# Reading a nanobody interface with a Megasphaera excisionase

The target is an excisionase from Megasphaera, and the sequence used here may be just one domain of the protein. The binding site is largely helical, with a short loop, and it mixes hydrophobic and aromatic side chains with polar and charged ones.

Target sequence: MANIPDIKVKIVYDSMPELITVPELAKKLKTSQGFVHKLIQLKMLPAINFGRYPRVSKFKLNEFLEYYEGKDLVALVKAAERNTDNENKD

Starting nanobody (VHH): EVQLVESGGGVVQPGRSLRLSCAASGFEIGLFIMHWVRQAPGKGLEWIGNISPIGTTDYNPSLKSLVTISRDDSTNTLYLQMNSLRAEDTAIYYCARPRQGGDELVYWGKGTLVTVSS

Backbone model:
Amino acid sequence: MANIPDIKVKIVYDSMPELITVPELAKKLKTSQGFVHKLIQLKMLPAINFGRYPRVSKFKLNEFLEYYEGKDLVALVKAAERNTDNENKD
Amino acid sequence: EVQLVESGGGVVQPGRSLRLSCAASGFEIGLFIMHWVRQAPGKGLEWIGNISPIGTTDYNPSLKSLVTISRDDSTNTLYLQMNSLRAEDTAIYYCARPRQGGDELVYWGKGTLVTVSS
Repeated sequence: MANIPDIKVKIVYDSMPELITVPELAKKLKTSQGFVHKLIQLKMLPAINFGRYPRVSKFKLNEFLEYYEGKDLVALVKAAERNTDNENKD
Repeated sequence: EVQLVESGGGVVQPGRSLRLSCAASGFEIGLFIMHWVRQAPGKGLEWIGNISPIGTTDYNPSLKSLVTISRDDSTNTLYLQMNSLRAEDTAIYYCARPRQGGDELVYWGKGTLVTVSS
């Protein structure tokens, strides 16, 4: 068999940064733009701010999806909102 | 009640390693950007680094090669691993938490003293 060295085949699928807008994120995540804004505001989804227009890199979106796999994201957002409510009462 | 309790400090010889723990209660540690900060005798506060909800770490460039921050969500505990300790690493080490979604550190532990001495 001809030797096809693995080291010559380099996967370069993220060599060019891709920044994803909130409407695109909502479409990709099959949820509302409001929920995406909550995830960003709560710092559960890391974002880069262009003034008031957040962007999320493809890399961070993938990390986000991997980390929250098998977790109840809606419940976690509700828990974070309760923390905010309690903090505002003091 | 939000509480943070650091532990693992003590006297260590130069060149050795030490792992500090921060036990959190009253909140889920994975919902916050958690920080380590230290204060050497007679000096101001020095930021060491943080870890985000999704586990991304960021470090003070001057300390990056010497420290590692990690988190165990199942035990609600934050860790600071320090390697190749030097006399200048002598300090009180604090863990700290911002408000939910915030950046300003508001909740602090009591600190744990690390003394690097032969």

All structures and binding outcomes described here are predictions from a model, not measurements. Numbering is sequential along each chain and follows no antibody scheme.

At the start, the nanobody's CDR1 lies against target M44, L76, A79, A80 and N83, CDR2 covers the area around target Y67, and CDR3 reaches target L42, K43, N83 and E87. Each variant makes one substitution in the reference, the best design so far, and is compared with it.

## Q100->V

Binder Q100, in CDR3, rests against target L42, A80 and N83. It hydrogen bonds to N83 and, through its backbone, to E87. With valine here, the variant is far inferior by the score.

The model cannot place it on the target with confidence. Short, branched valine probably lacks both the reach and the amide that this spot favors.

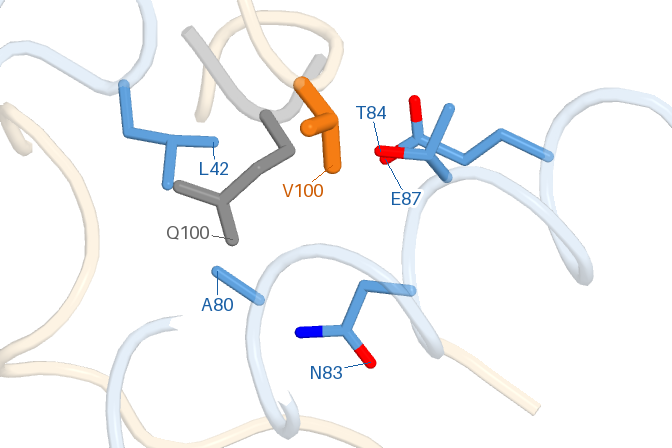
Q100->V near target L42, A80, N83, T84 and E87, with the old side chain in gray, the new one in orange and target residues in blue. Dashes in these pictures mark polar contacts in a single prediction; the description keeps to bonds found in a majority of the models.

## G55->L

G55, in the binder's CDR2, makes no consistent contact with the target. Leucine is superior by the score, and this variant becomes the reference.

L55 leans on target Y67, while binder T56 loses its hydrogen bond to target K60. Covering the aromatic ring with a hydrophobic side chain seems to outweigh that loss.

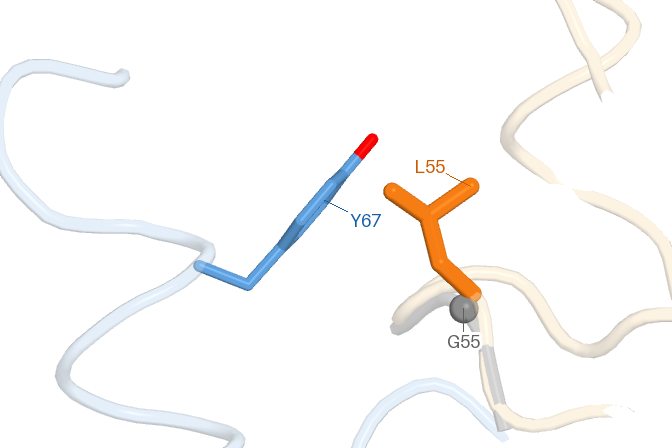
G55->L beside target Y67.

## P53->L

Also in CDR2, P53 forms a backbone hydrogen bond to target Y67. Replacing it with leucine gives a design that is superior by the score, so L53 joins L55 in the reference.

The hydrogen bond drops out, but L53 nestles against target K43 and M44. Methionine and the hydrocarbon stem of lysine are plausible partners for an aliphatic side chain.

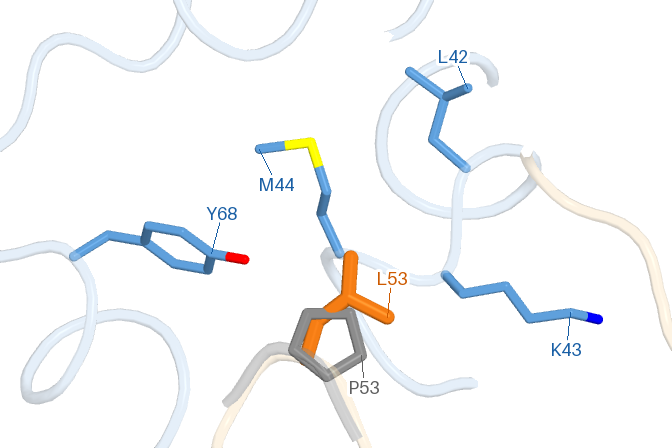
P53->L with target L42, K43, M44 and Y68.

## R97->A

Binder R97, in CDR3, forms a salt bridge with target E87. By the score, the alanine variant is far inferior.

No reliable binding arrangement emerges. Alanine removes both the charge and the length of arginine, which suggests that the salt bridge helps anchor CDR3.

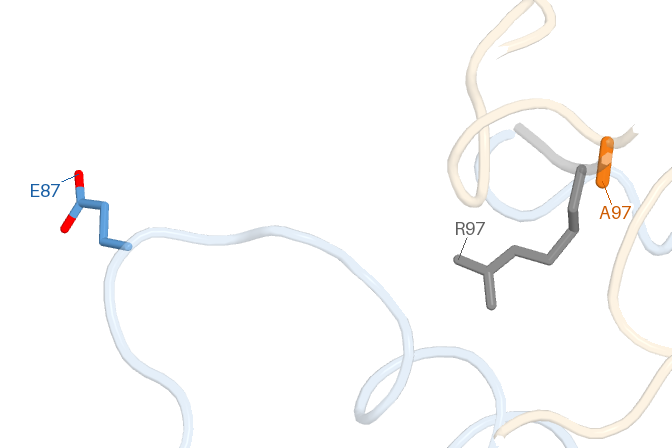
R97->A and target E87.

## Y107->D

Y107, at the end of CDR3, only grazes target E87. Aspartate in its place is inferior by the score, and by a wide margin.

The predicted complex becomes uncertain, which so faint a contact does not explain. The new negative charge may repel E87, or the tyrosine may support the loop's shape.

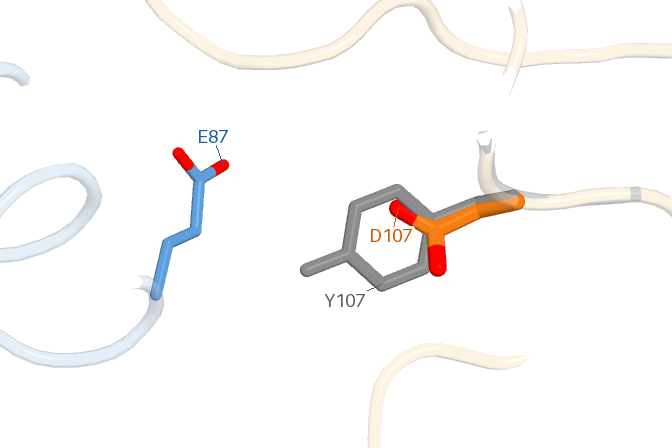
Y107->D near target E87, with the variant laid onto the earlier design's pose.

## L53->F

This substitution puts phenylalanine where binder L53 meets target K43 and M44. The result is far inferior by the score.

The model finds no convincing placement for it. Both residues are hydrophobic, so the likely problem is the size and rigidity of the ring.

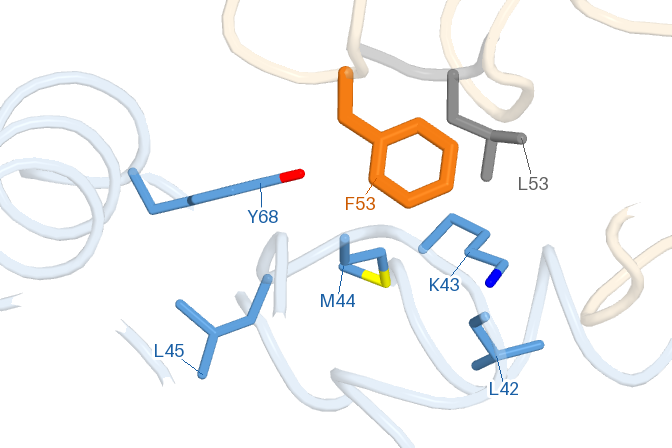
L53->F among target L42, K43, M44, L45 and Y68.

## R99->K

In CDR3, R99 lies along target E87 and hydrogen bonds to its backbone. Lysine comes out about level by the score, and the reference keeps arginine.

K99 still touches E87 but lacks the hydrogen bond. That bond appears dispensable when a long, positive side chain remains.

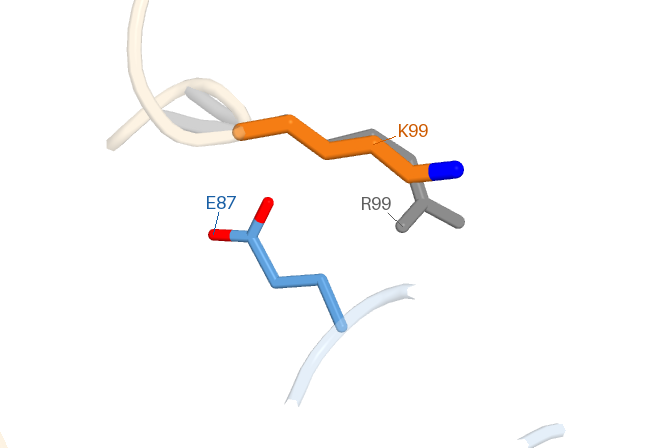
R99->K next to target E87.

## I54->M

Binder I54, in CDR2, sits among target P46, E63, Y67 and Y68. Methionine proves superior by the score and is carried forward.

M54 keeps those partners and also reaches target F64. Elsewhere, binder L53 gains a backbone hydrogen bond to target Y67 and binder Y107 settles against target E87, while binder I33 loses touch with target K43. The longer, more flexible side chain probably fits this aromatic patch better, though the shifts around it may contribute.

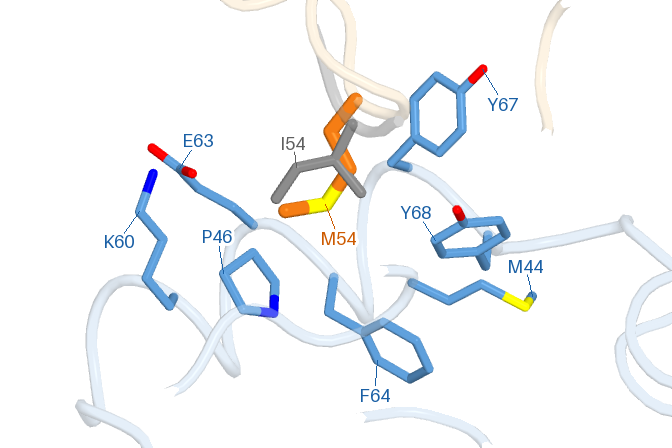
I54->M with target M44, P46, K60, E63, F64, Y67 and Y68.

## F32->H

The ring of F32, in CDR1, rests on target N83. Changing it to histidine makes the design far inferior by the score.

H32 hydrogen bonds to N83, while binder Q100 loses its own bond to that residue. Binder D73 also loses its bond to target Y67, and binder R99 its packing against target E87. New contacts from binder I33 to target K43 and from Q100 to target T84 do not compensate. Histidine may compete with Q100 for N83 and unsettle the wider interface.

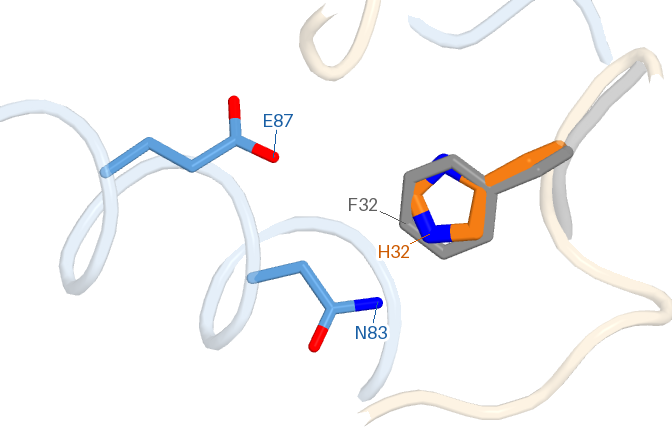
F32->H near target N83 and E87.

## G101->H

G101, in CDR3, just brushes target Q41, L42 and K43. A histidine here leaves the score essentially unchanged and is not kept.

H101 contacts target L42 and T84 and hydrogen bonds to T84. These additions bring no predicted gain, perhaps because partly burying a polar ring costs as much as it returns.

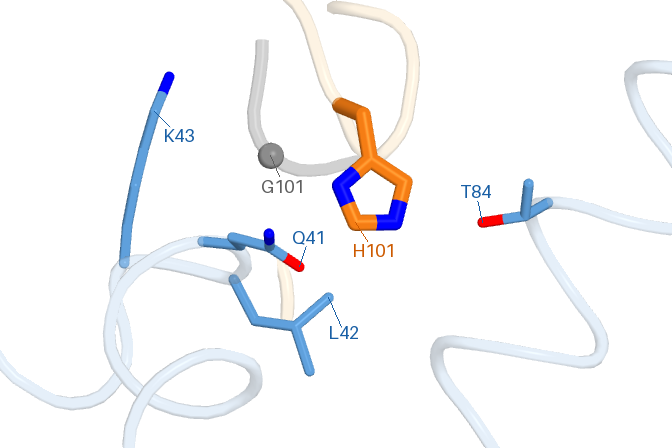
G101->H with target Q41, L42, K43 and T84.

## L53->W

Binder L53 now combines its contacts at target K43 and M44 with a backbone hydrogen bond to target Y67. Tryptophan is far inferior to it by the score.

The variant has no dependable predicted position on the target. As with phenylalanine, a large ring probably does not fit against this loop.

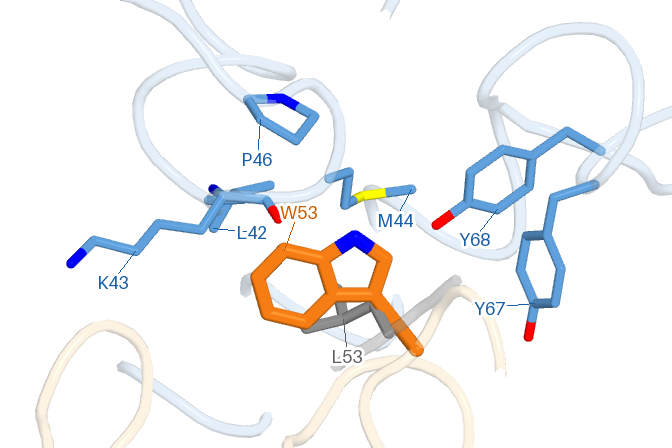
L53->W among target L42, K43, M44, P46, Y67 and Y68.

## L53->E

Here glutamate replaces the same leucine, beside target K43 and M44. By the score, this variant is far inferior to the reference.

The model cannot settle on a complex. Although the nearby lysine is positive, this spot seems to favor nonpolar contact, and burying a carboxylate against methionine would be costly.

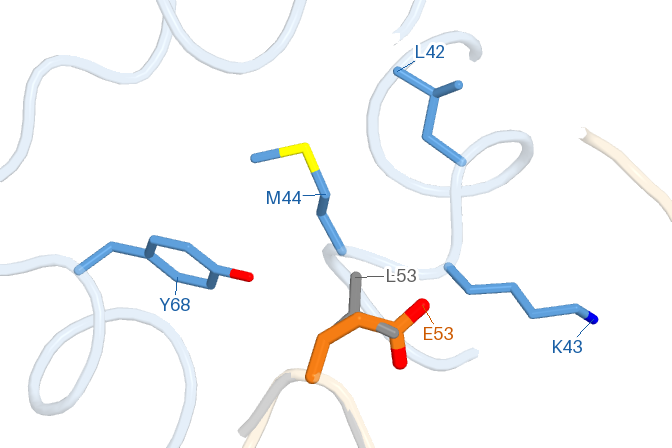
L53->E near target L42, K43, M44 and Y68, with the variant laid onto the earlier design's pose.

## Q100->L

Binder Q100 still touches target L42, A80 and N83, with hydrogen bonds to N83 and E87. Leucine, which is similar in size, is far inferior by the score.

Its docking is too uncertain to read contacts from. Since comparable bulk is not enough, glutamine's polar amide is probably what matters.

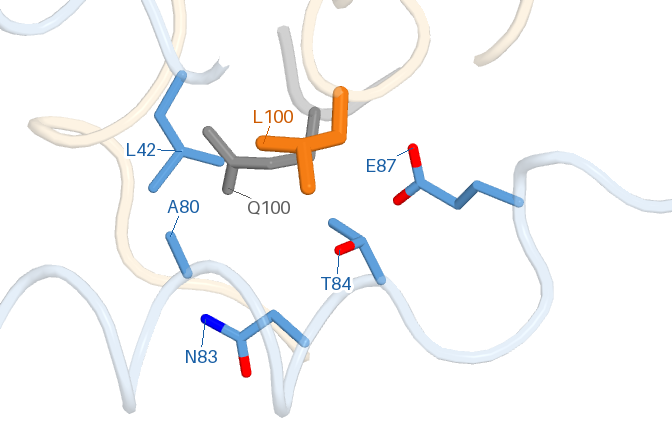
Q100->L with target L42, A80, N83, T84 and E87.

## G30->E

G30, in CDR1, has no stable partner on the target. The glutamate variant roughly ties with the reference by the score, so glycine stays.

E30 reaches target L76. A leucine offers nothing to pair with the charge, which may be why the contact adds little.

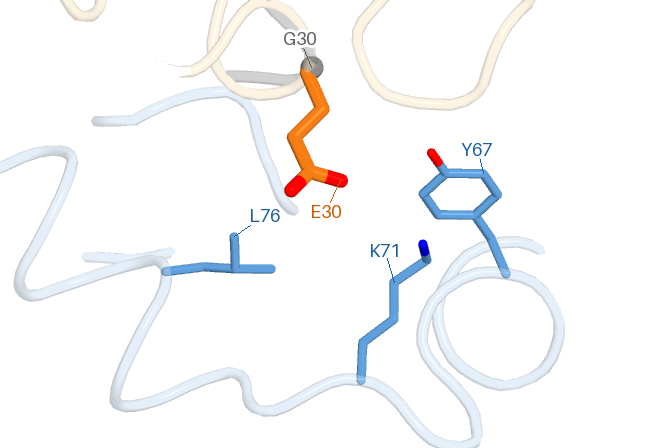
G30->E near target Y67, K71 and L76.

## L55->P

Binder L55 lies against target Y67. Substituting proline yields a far inferior design by the score.

P55 still touches Y67, but the hydrogen bonds to that tyrosine from binder D73 and the L53 backbone disappear. Proline's constrained backbone likely reshapes CDR2, so contact with the ring alone is not sufficient.

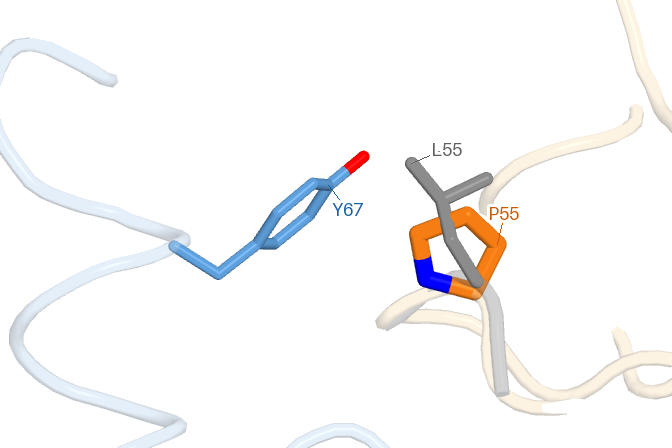
L55->P beside target Y67.

## Q100->P

Proline replaces binder Q100, whose side chain bonds to target N83 and whose backbone bonds to target E87. The score marks this variant as far inferior.

No trustworthy complex is predicted. Like valine and leucine, proline has no side-chain amide, and it also lacks a backbone NH, so it probably disrupts both bonds.

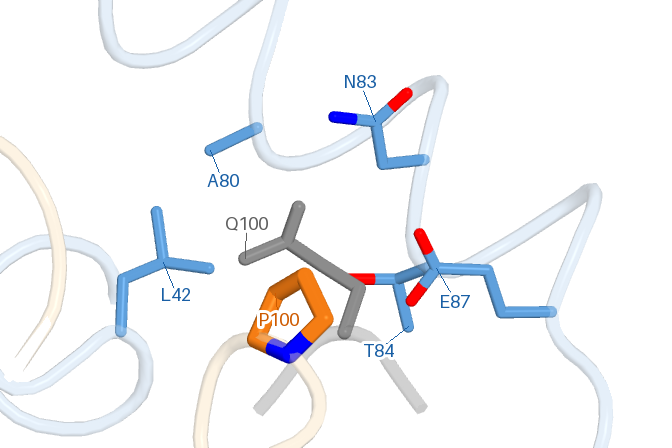
Q100->P with target L42, A80, N83, T84 and E87.

## The design with G55->L, P53->L and I54->M

The best design overall carries these three CDR2 substitutions. It is far superior to the start by the score, and its interface is predicted with confidence.

Final sequence: EVQLVESGGGVVQPGRSLRLSCAASGFEIGLFIMHWVRQAPGKGLEWIGNISLMLTTDYNPSLKSLVTISRDDSTNTLYLQMNSLRAEDTAIYYCARPRQGGDELVYWGKGTLVTVSS

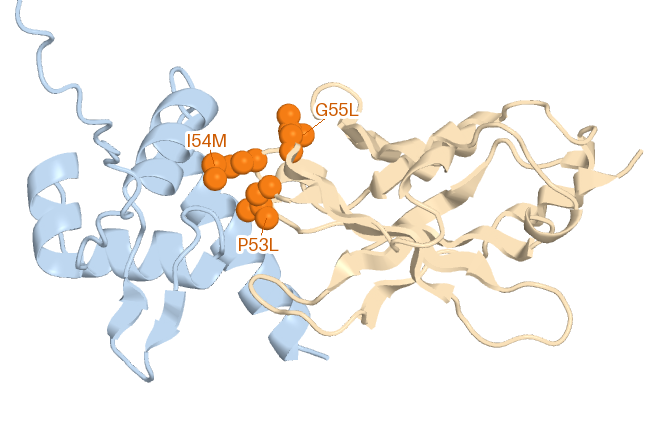
The whole final complex, with the target in pale blue, the binder in pale orange and the side chains that differ from the start as orange spheres.

## What this target wants from a binder

The predictions favor flexible, nonaromatic hydrophobic side chains in CDR2: leucine at 53 against target K43 and M44, methionine at 54 among target P46, E63, F64, Y67 and Y68, and leucine at 55 on Y67. Binder framework residues R71 and D73 hydrogen bond to that same tyrosine. In CDR1, phenylalanine is preferred to histidine at 32, while L31 covers target L76, A79 and A80.

In CDR3, the predictions favor specific polar chemistry: glutamine at 100 for target N83 and arginine at 97 for target E87, with tyrosine at 107 alongside. Binder D103 pairs with target K43, though its importance, like that of L31, R71 and D73, is untested. Lysine at 99, histidine at 101 and glutamate at 30 are tolerated without predicted benefit.

The modelled results argue against aromatic rings or glutamate at binder position 53, proline at 55, aspartate at 107, and trading the polar groups at 97 or 100 for nonpolar ones.